Interviewer: The target is a bacterial VOC family protein: MTKSDELDVIHHAAIPVTDVAASVIWYQQHFRCVVAYQDATWALLKFANVSLALVTPGQHPPHLGVLHEHAEQFGALTTHRDKTRSIYVPDPDGNQIEIMDTQSVKR

The starting binder is a nanobody, numbered sequentially along its chain: EVQLVESGGGLVQPGGSLTLSCAASGSTVSSLVMAWYRQAPGKKRELVAGISINGGTNYMDSVKGRFTISRDNAKNSVYLQMNSLRAEDTAVYYCAADEFPGYGNWDYWGQGTLVTVSS

A model of the two together, with the target as the first chain:
């Protein structure tokens, strides 16, 4: 794990889907992944290197989650139910990037 | 720190059954995403089954219908019920866990329990 400390970490990606349950079935049929969580509006799939969230866009914004040692430099952080702290910022093309406070993420 | 200890491995004849247990300490299994992996001699370690934080399960194709993963919060343990065992199921079985939301690779691994399926 020491070599990963020289580069920043993409923590997860969230991509839009229309039917969460159907999409989970499709991913499990094609890829070796573990369902970490699933409800009607989103699911989280654990892969070897990153996690993939499947989201309904009206309930949860598609985005890329990135760990940052100084997430607060991007603005005021929001504290979520699981105590993680992050802020969403657009990249130059409008893709949503969730800048996550590394210290607030479990481990 | 989360610690995982597997048990229940042994020698069994083809067609037989075994129940593997993974006892957790340092956290509650209700807050853990968990999976079973196995590694046969000379092979790469492979995912066998997983269980999500809210109870959903998934299995590799070759074990579907034969293996069942389950969680017992009262005993702080996860189980793998293995039925209709085949020689190909011979491996060291490991449980793995992450605290939810469980992003990235598995943080915690057990030491493994050996399952031998032989006549």
């Amino acid at each position: 794990m020491t070599k990963s400390d020289e580069l920043d970490v993409i923590h997860h990606a969230a991509i839009p889907v229309t039917d969460v349950a159907a999409s989970v079935i499709w991913y499990q049929q094609h890829f070796r992944c573990v369902v970490a969580y699933q409800d009607a509006t989103w699911a989280l799939l654990k892969f070897a290197n990153v996690s993939l969230a499947l989201v309904t866009p009206g309930q949860h914004p598609p985005h890329l989650g990135v760990l940052h040692e100084h997430a607060e430099q991007f603005g005021a952080l929001t504290t979520h139910r699981d105590k993680t702290r992050s802020i969403y910022v657009p990249d130059p093309d409008g893709n949503q990037i969730e800048i996550m406070d590394t210290q607030s993420v479990k481990r | 720190e989360v610690q995982l200890v597997e048990s229940g491995g042994g020698l069994v004849q083809p067609g037989g059954s075994l129940t593997l247990s993974c006892a957790a300490s340092g956290s509650t299994v209700s807050s853990l995403v968990m999976a079973w992996y196995r590694q046969a001699p000379g092979k790469k370690r492979e995912l066998v089954a997983g269980i999500s934080i809210n109870g959903g399960t998934n299995y590799m194709d070759s074990v579907k219908g034969r293996f069942t993963i389950s969680r017992d919060n009262a005993k702080n343990s996860v189980y793998l019920q293995m039925n209709s065992l085949r020689a190909e199921d011979t491996a060291v079985y490991y449980c793995a866990a992450d605290e939810f939301p469980g992003y990235g690779n598995w943080d915690y691994w057990g030491q493994g329990t050996l399952v031998t399926v032989s006549s």

Designer: All the structures and binding outcomes we discuss are computed, and none is measured.

Interviewer: I'm thinking about glutamate 99 to tryptophan with phenylalanine 100 to tyrosine, in the binder's CDR3 loop. Worth it?

Designer: Probably not; binding is predicted to fall. Originally, Glu99 grazes the target's Lys106, and Phe100 rests against its Tyr37 and Trp42. The variant cannot be placed reliably, so contacts don't explain the loss. The starting design remains the parent sequence.

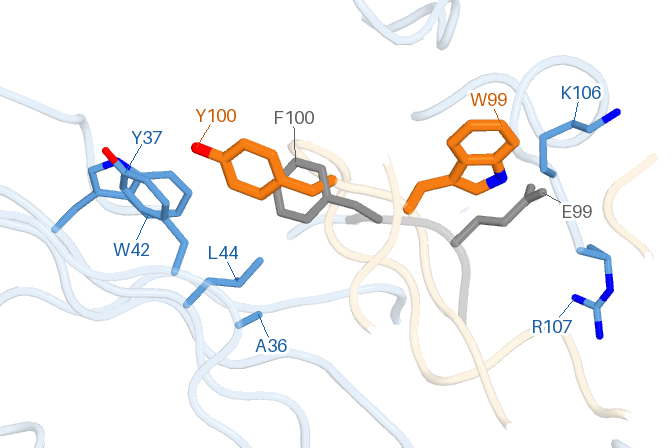
Binder glutamate 99 to tryptophan and phenylalanine 100 to tyrosine, with old side chains gray, new ones orange, and target residues including Tyr37, Trp42 and Lys106 blue. In every panel, a dashed line is a polar contact in that particular model; the text follows the consensus of the predictions, so the two can differ.

Interviewer: Does phenylalanine 100 to tyrosine alone raise, lower or preserve binding?

Designer: It raises predicted binding and joins the parent sequence. The ring keeps target Tyr37 and trades Trp42 for Ala36 and Leu44, perhaps shifting to accommodate its hydroxyl. Binder Pro101 gains a backbone hydrogen bond to target His11, and binder Tyr103 reaches target Leu67 and Val105. This implicates Trp99 in the previous round's loss.

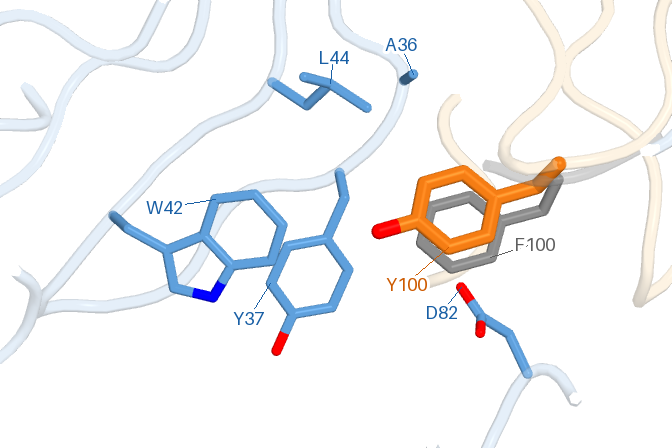
Binder phenylalanine 100 to tyrosine, with target Ala36, Tyr37, Trp42 and Leu44.

Interviewer: What's the verdict on glutamate 99 to tryptophan with asparagine 105 to aspartate, both in CDR3?

Designer: Unfavorable: much weaker predicted binding, so neither stays. In the parent sequence, Glu99 forms a salt bridge with target Lys106, while Asn105's backbone hydrogen-bonds to target Ala48 and Arg107. Losing the charge pair may hurt, but the variant has no dependable structure to confirm that.

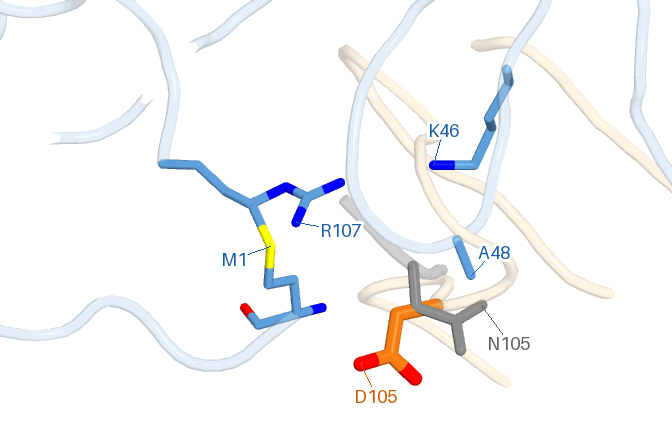
Binder asparagine 105 to aspartate, overlaid on the parent pose, with target Ala48 and Arg107.

Interviewer: Can I order isoleucine 51 to leucine with glycine 104 to glutamate without worrying about losing binding?

Designer: No, binding is expected to drop sharply. Ile51, in CDR2, only brushes target Val35, whereas Gly104, in CDR3, hydrogen-bonds through its backbone to target Lys46. The loop may need glycine's small size there, though the variant's placement is uncertain and either mutation could be responsible.

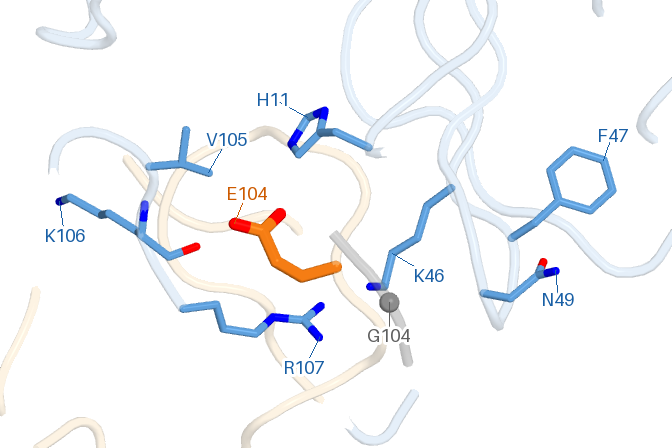
Binder glycine 104 to glutamate, overlaid on the parent pose, with target Lys46, Phe47 and Asn49.

Interviewer: Will the target be bound less tightly after glycine 56 to asparagine, tyrosine 103 to phenylalanine and tryptophan 106 to tyrosine?

Designer: Yes, far less tightly in the prediction, with no clear binding arrangement. Gly56, in CDR2, has no steady partner. In CDR3, Tyr103 lies against target Val9, His11, Leu67, Val105 and Arg107, and Trp106 covers target Val34 and Lys46. Trimming both aromatics might loosen that fit.

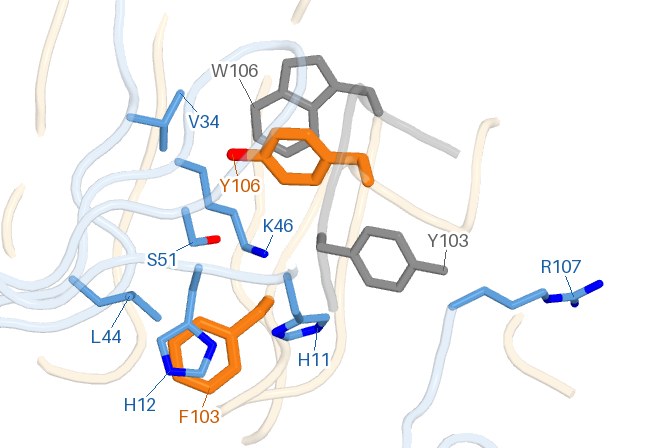
Binder tyrosine 103 to phenylalanine and tryptophan 106 to tyrosine, with target His11, Val34 and Lys46.

Interviewer: Weaker or stronger: the binder with proline 101 to arginine?

Designer: Much weaker, as modelled. Pro101 nestles against target Asp82 and Thr84, with its backbone bonded to His11. Arginine could in principle pair with Asp82, but no convincing pose emerges. Proline's compact, rigid ring probably helps shape CDR3, and it stays.

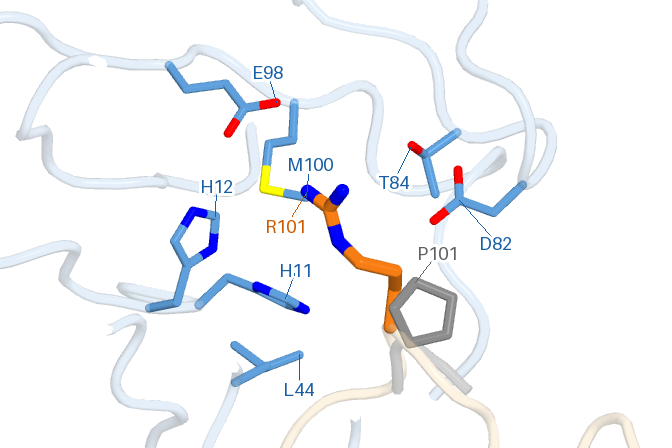
Binder proline 101 to arginine, with target His11, Asp82 and Thr84.

Interviewer: Is it worth combining serine 31 to aspartate, in CDR1, with glutamate 99 to tryptophan and asparagine 105 to aspartate?

Designer: Probably, yes. A large gain is predicted, and all three enter the parent sequence. Trp99 replaces the salt bridge with packing against target Lys106 and Arg107, whose long, positive side chains can suit an aromatic ring. Asp105 keeps the backbone bond to target Ala48 but loses the one to Arg107.

The same pair fares badly without Asp31, so that mutation makes the difference here. Yet Asp31 merely grazes target Lys106, where Ser31 has no steady contact. Charge attraction may contribute, but the contacts don't explain so large a reversal.

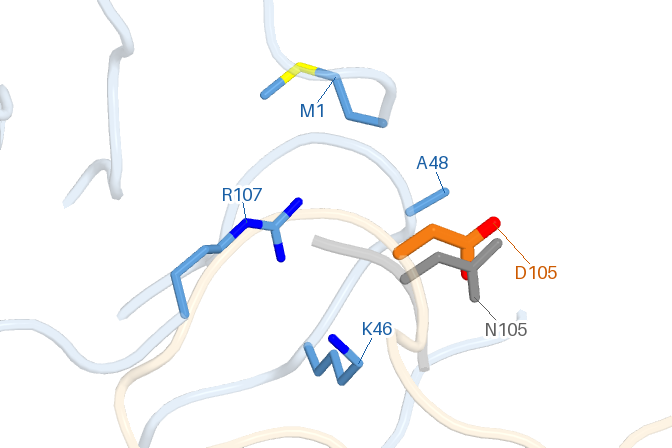
Binder asparagine 105 to aspartate, with target Lys46, Ala48 and Arg107.

Interviewer: Take tryptophan 99 to glutamate, tyrosine 100 to phenylalanine and aspartate 105 to asparagine. Does that raise, lower or preserve binding?

Designer: It lowers predicted binding greatly. Glu99 loses target Arg107 and hardly reaches Lys106. Phe100 swaps target Leu44 and Asp82 for Trp42, and Asn105 retains only its backbone bond to target Ala48. Binder residues 101 to 103 also lose contacts. Asp31 evidently cannot deliver the gain with the original CDR3.

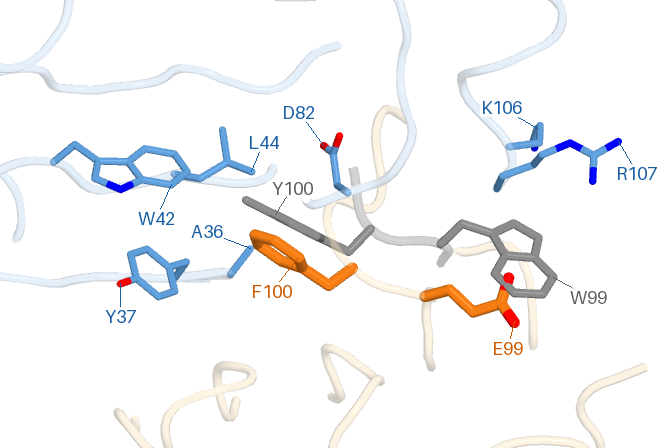
Binder tryptophan 99 to glutamate and tyrosine 100 to phenylalanine, with target Trp42, Leu44 and Lys106.

Interviewer: What's the verdict on isoleucine 53 to valine, tryptophan 99 to glutamate and tyrosine 100 to phenylalanine?

Designer: Unfavorable: weaker computed binding. Val53, in CDR2, preserves the backbone bond to target Ala36 and the contact with Tyr37, and Phe100 keeps tyrosine's partners. Glu99 touches target Lys106 but loses Arg107, which binder Asp107 now leans on. Binder Asp98 and Asp105 lose packing against target Lys46 and Ala48, respectively. The cost may be spread across the loop.

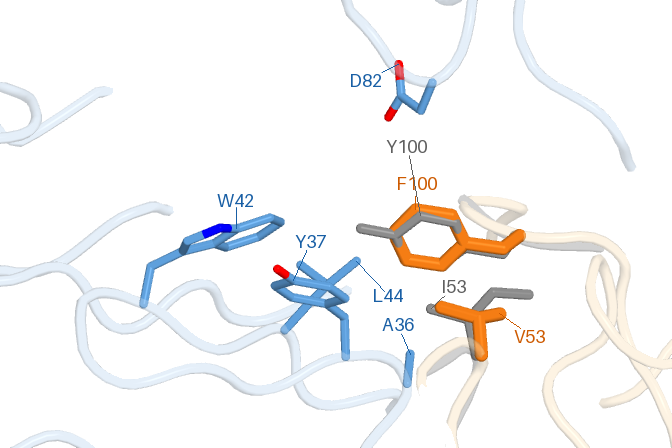
Binder isoleucine 53 to valine and tyrosine 100 to phenylalanine, with target Ala36, Tyr37 and Leu44.

Interviewer: Can I order aspartate 98 to glycine, tryptophan 99 to lysine and glycine 104 to asparagine without risking binding?

Designer: No, a steep drop is predicted, without a trustworthy pose. Removing Asp98 eliminates a salt bridge to target Lys46, which Gly104's backbone also holds. Lys99 puts positive charge where tryptophan meets target Lys106 and Arg107. Each mutation could plausibly hurt, and this round doesn't separate them.

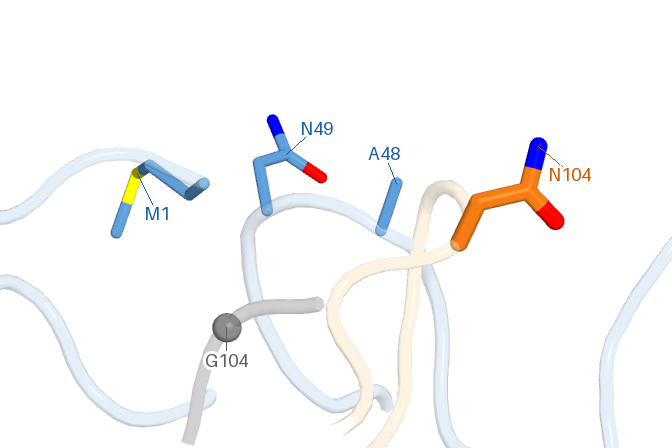
Binder glycine 104 to asparagine, overlaid on the parent pose, with target Met1, Ala48 and Asn49.

Interviewer: Will the target be held less tightly after tyrosine 100 to isoleucine and tyrosine 103 to isoleucine?

Designer: Yes, much less tightly, by prediction. Ile100 keeps target Asp82 but loses Ala36, Tyr37 and Leu44. Ile103 keeps target Val9 and His11 but loses Leu67, Val105 and Arg107. These shorter, branched side chains apparently cannot span the same surfaces as the rings.

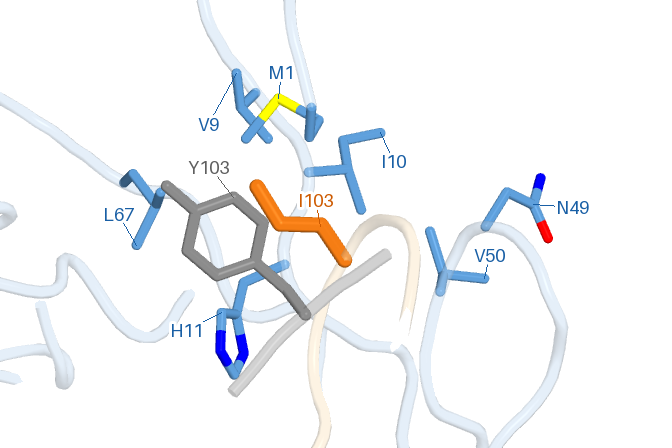
Binder tyrosine 103 to isoleucine, with target Val9, His11 and Leu67.

Interviewer: Weaker or stronger: aspartate 98 to tyrosine, tryptophan 106 to glutamine and aspartate 107 to tryptophan?

Designer: Weaker, in the model. The aspartates' salt bridges to target Lys46 and Arg107 disappear. Tyr98 covers target Val34 and Lys46, Gln106 leaves them for Arg107, and Trp107 only skims target Ala48. Binder Pro101 and Tyr103 gain backbone bonds, but binder Gly104 loses its own, and framework Leu47 loses target Val34. The new contacts seem insufficient compensation.

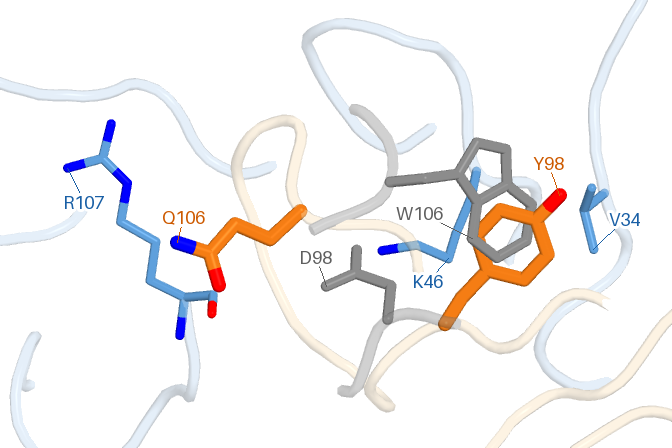
Binder aspartate 98 to tyrosine and tryptophan 106 to glutamine, with target Val34, Lys46 and Arg107.

Interviewer: I'm considering aspartate 31 to phenylalanine, glycine 50 to aspartate and aspartate 105 to threonine. Worth it?

Designer: Probably not; predicted binding falls heavily. Asp31 sits near target Lys106, Asp105 holds target Ala48, and Gly50, in CDR2, has no consistent contact. Moving charges and adding bulk might disturb the loops, but the variant's position is too uncertain to tell.

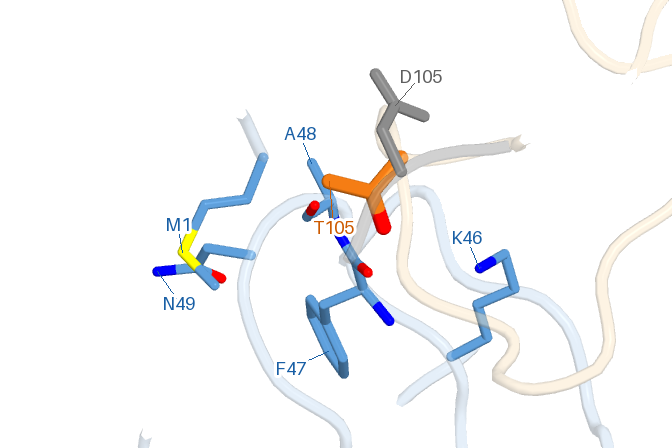
Binder aspartate 105 to threonine, overlaid on the parent pose, with target Lys46, Ala48 and Asn49.

Interviewer: Does glycine 102 to glutamine with tyrosine 103 to glutamine raise, lower or preserve binding?

Designer: It lowers modelled binding substantially, so the parent sequence stands. Gly102's backbone bonds to target His11, beside the patch Tyr103 covers. A side chain at 102 might crowd the turn while the ring's packing is lost, although no reliable structure shows this.

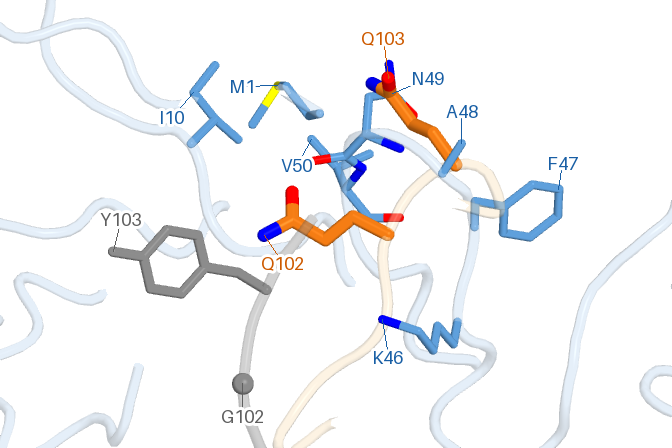
Binder glycine 102 to glutamine and tyrosine 103 to glutamine, overlaid on the parent pose, with target Ile10, Asn49 and Val50.

Interviewer: What's the verdict on glycine 56 to valine with tyrosine 103 to histidine?

Designer: Favorable: stronger predicted binding, and both join the parent sequence. Val56 adds packing against target Val35 and Gln38, where glycine offers none. His103 gives up most of tyrosine's contacts, just brushing target Leu67 and Val105, while binder Pro101 settles against target His11. The added packing may outweigh that loss, but neither mutation is tested alone.

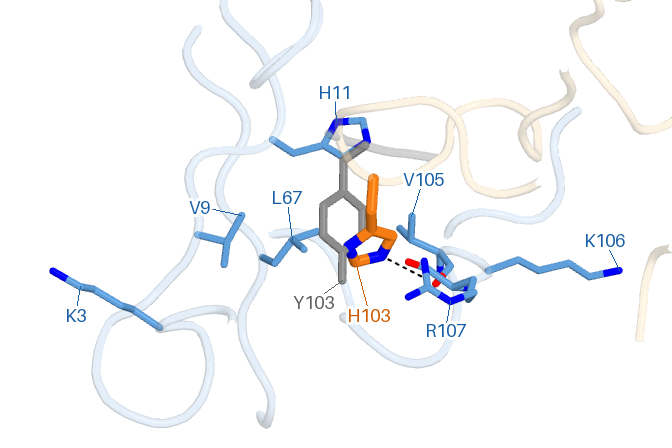
Binder tyrosine 103 to histidine, with target His11, Leu67 and Val105.

Interviewer: Can I order tryptophan 99 to glutamate, tyrosine 100 to phenylalanine and histidine 103 to proline without losing binding?

Designer: No, a large drop is expected. Glu99 loses target Lys106 and Arg107, and Phe100 keeps only target Asp82. Pro103 meets target His11 and Val50. Binder Pro101 moves from target His11 and Thr84 to Ala36 and Leu44, and binder Gly102 loses its hydrogen bond, suggesting a rearranged loop.

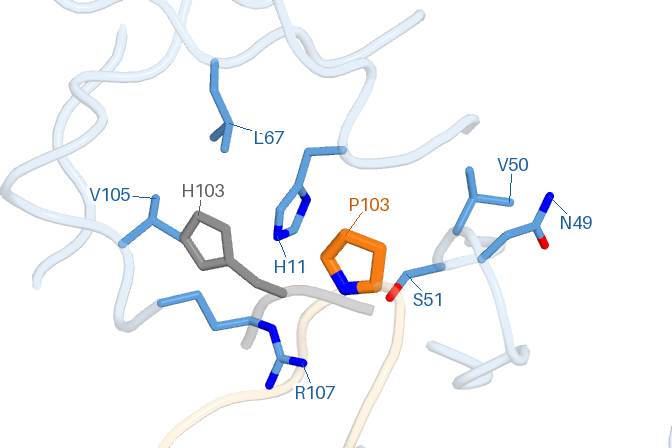
Binder histidine 103 to proline, with target His11, Val50 and Leu67.

Interviewer: Which design comes out best overall?

Designer: The one carrying Asp31, Val56, Trp99, Tyr100, His103 and Asp105. It has a confidently modelled interface and is predicted to bind far better than the start.

Its sequence is: EVQLVESGGGLVQPGGSLTLSCAASGSTVSDLVMAWYRQAPGKKRELVAGISINGVTNYMDSVKGRFTISRDNAKNSVYLQMNSLRAEDTAVYYCAADWYPGHGDWDYWGQGTLVTVSS

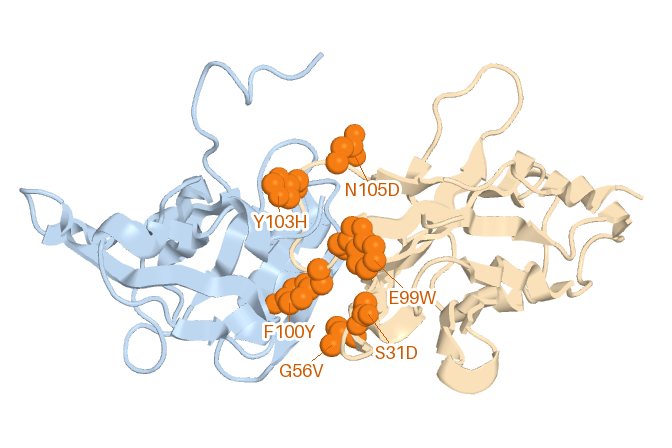
The whole final complex, with the target pale blue, the binder pale orange, and side chains that differ from the start as orange spheres.

Interviewer: So what does this target want from a binder?

Designer: The predictions favor CDR2 lying along the target's Val34 to Gln38 strand, with hydrogen bonds from binder Ile53, Asn54 and Asn58 and a small hydrophobic side chain at 56. In CDR3, they favor tyrosine at 100 against target Ala36, Tyr37 and Leu44, and proline at 101 beside target His11. Target Lys46 is held by the binder's acidic Asp98, aromatic Trp106 and Gly104 backbone. Trp99, against target Lys106 and Arg107, and Asp105, against target Ala48, are favored only with Asp31 present. Position 103 accepts tyrosine or, alongside Val56, histidine.

They disfavor arginine at 101. Less certainly, because those mutations come in groups, they also argue against adding side chains at 102 or 104, removing the acid at 98, or replacing the aromatic rings at 100, 103 and 106 with nonaromatic side chains.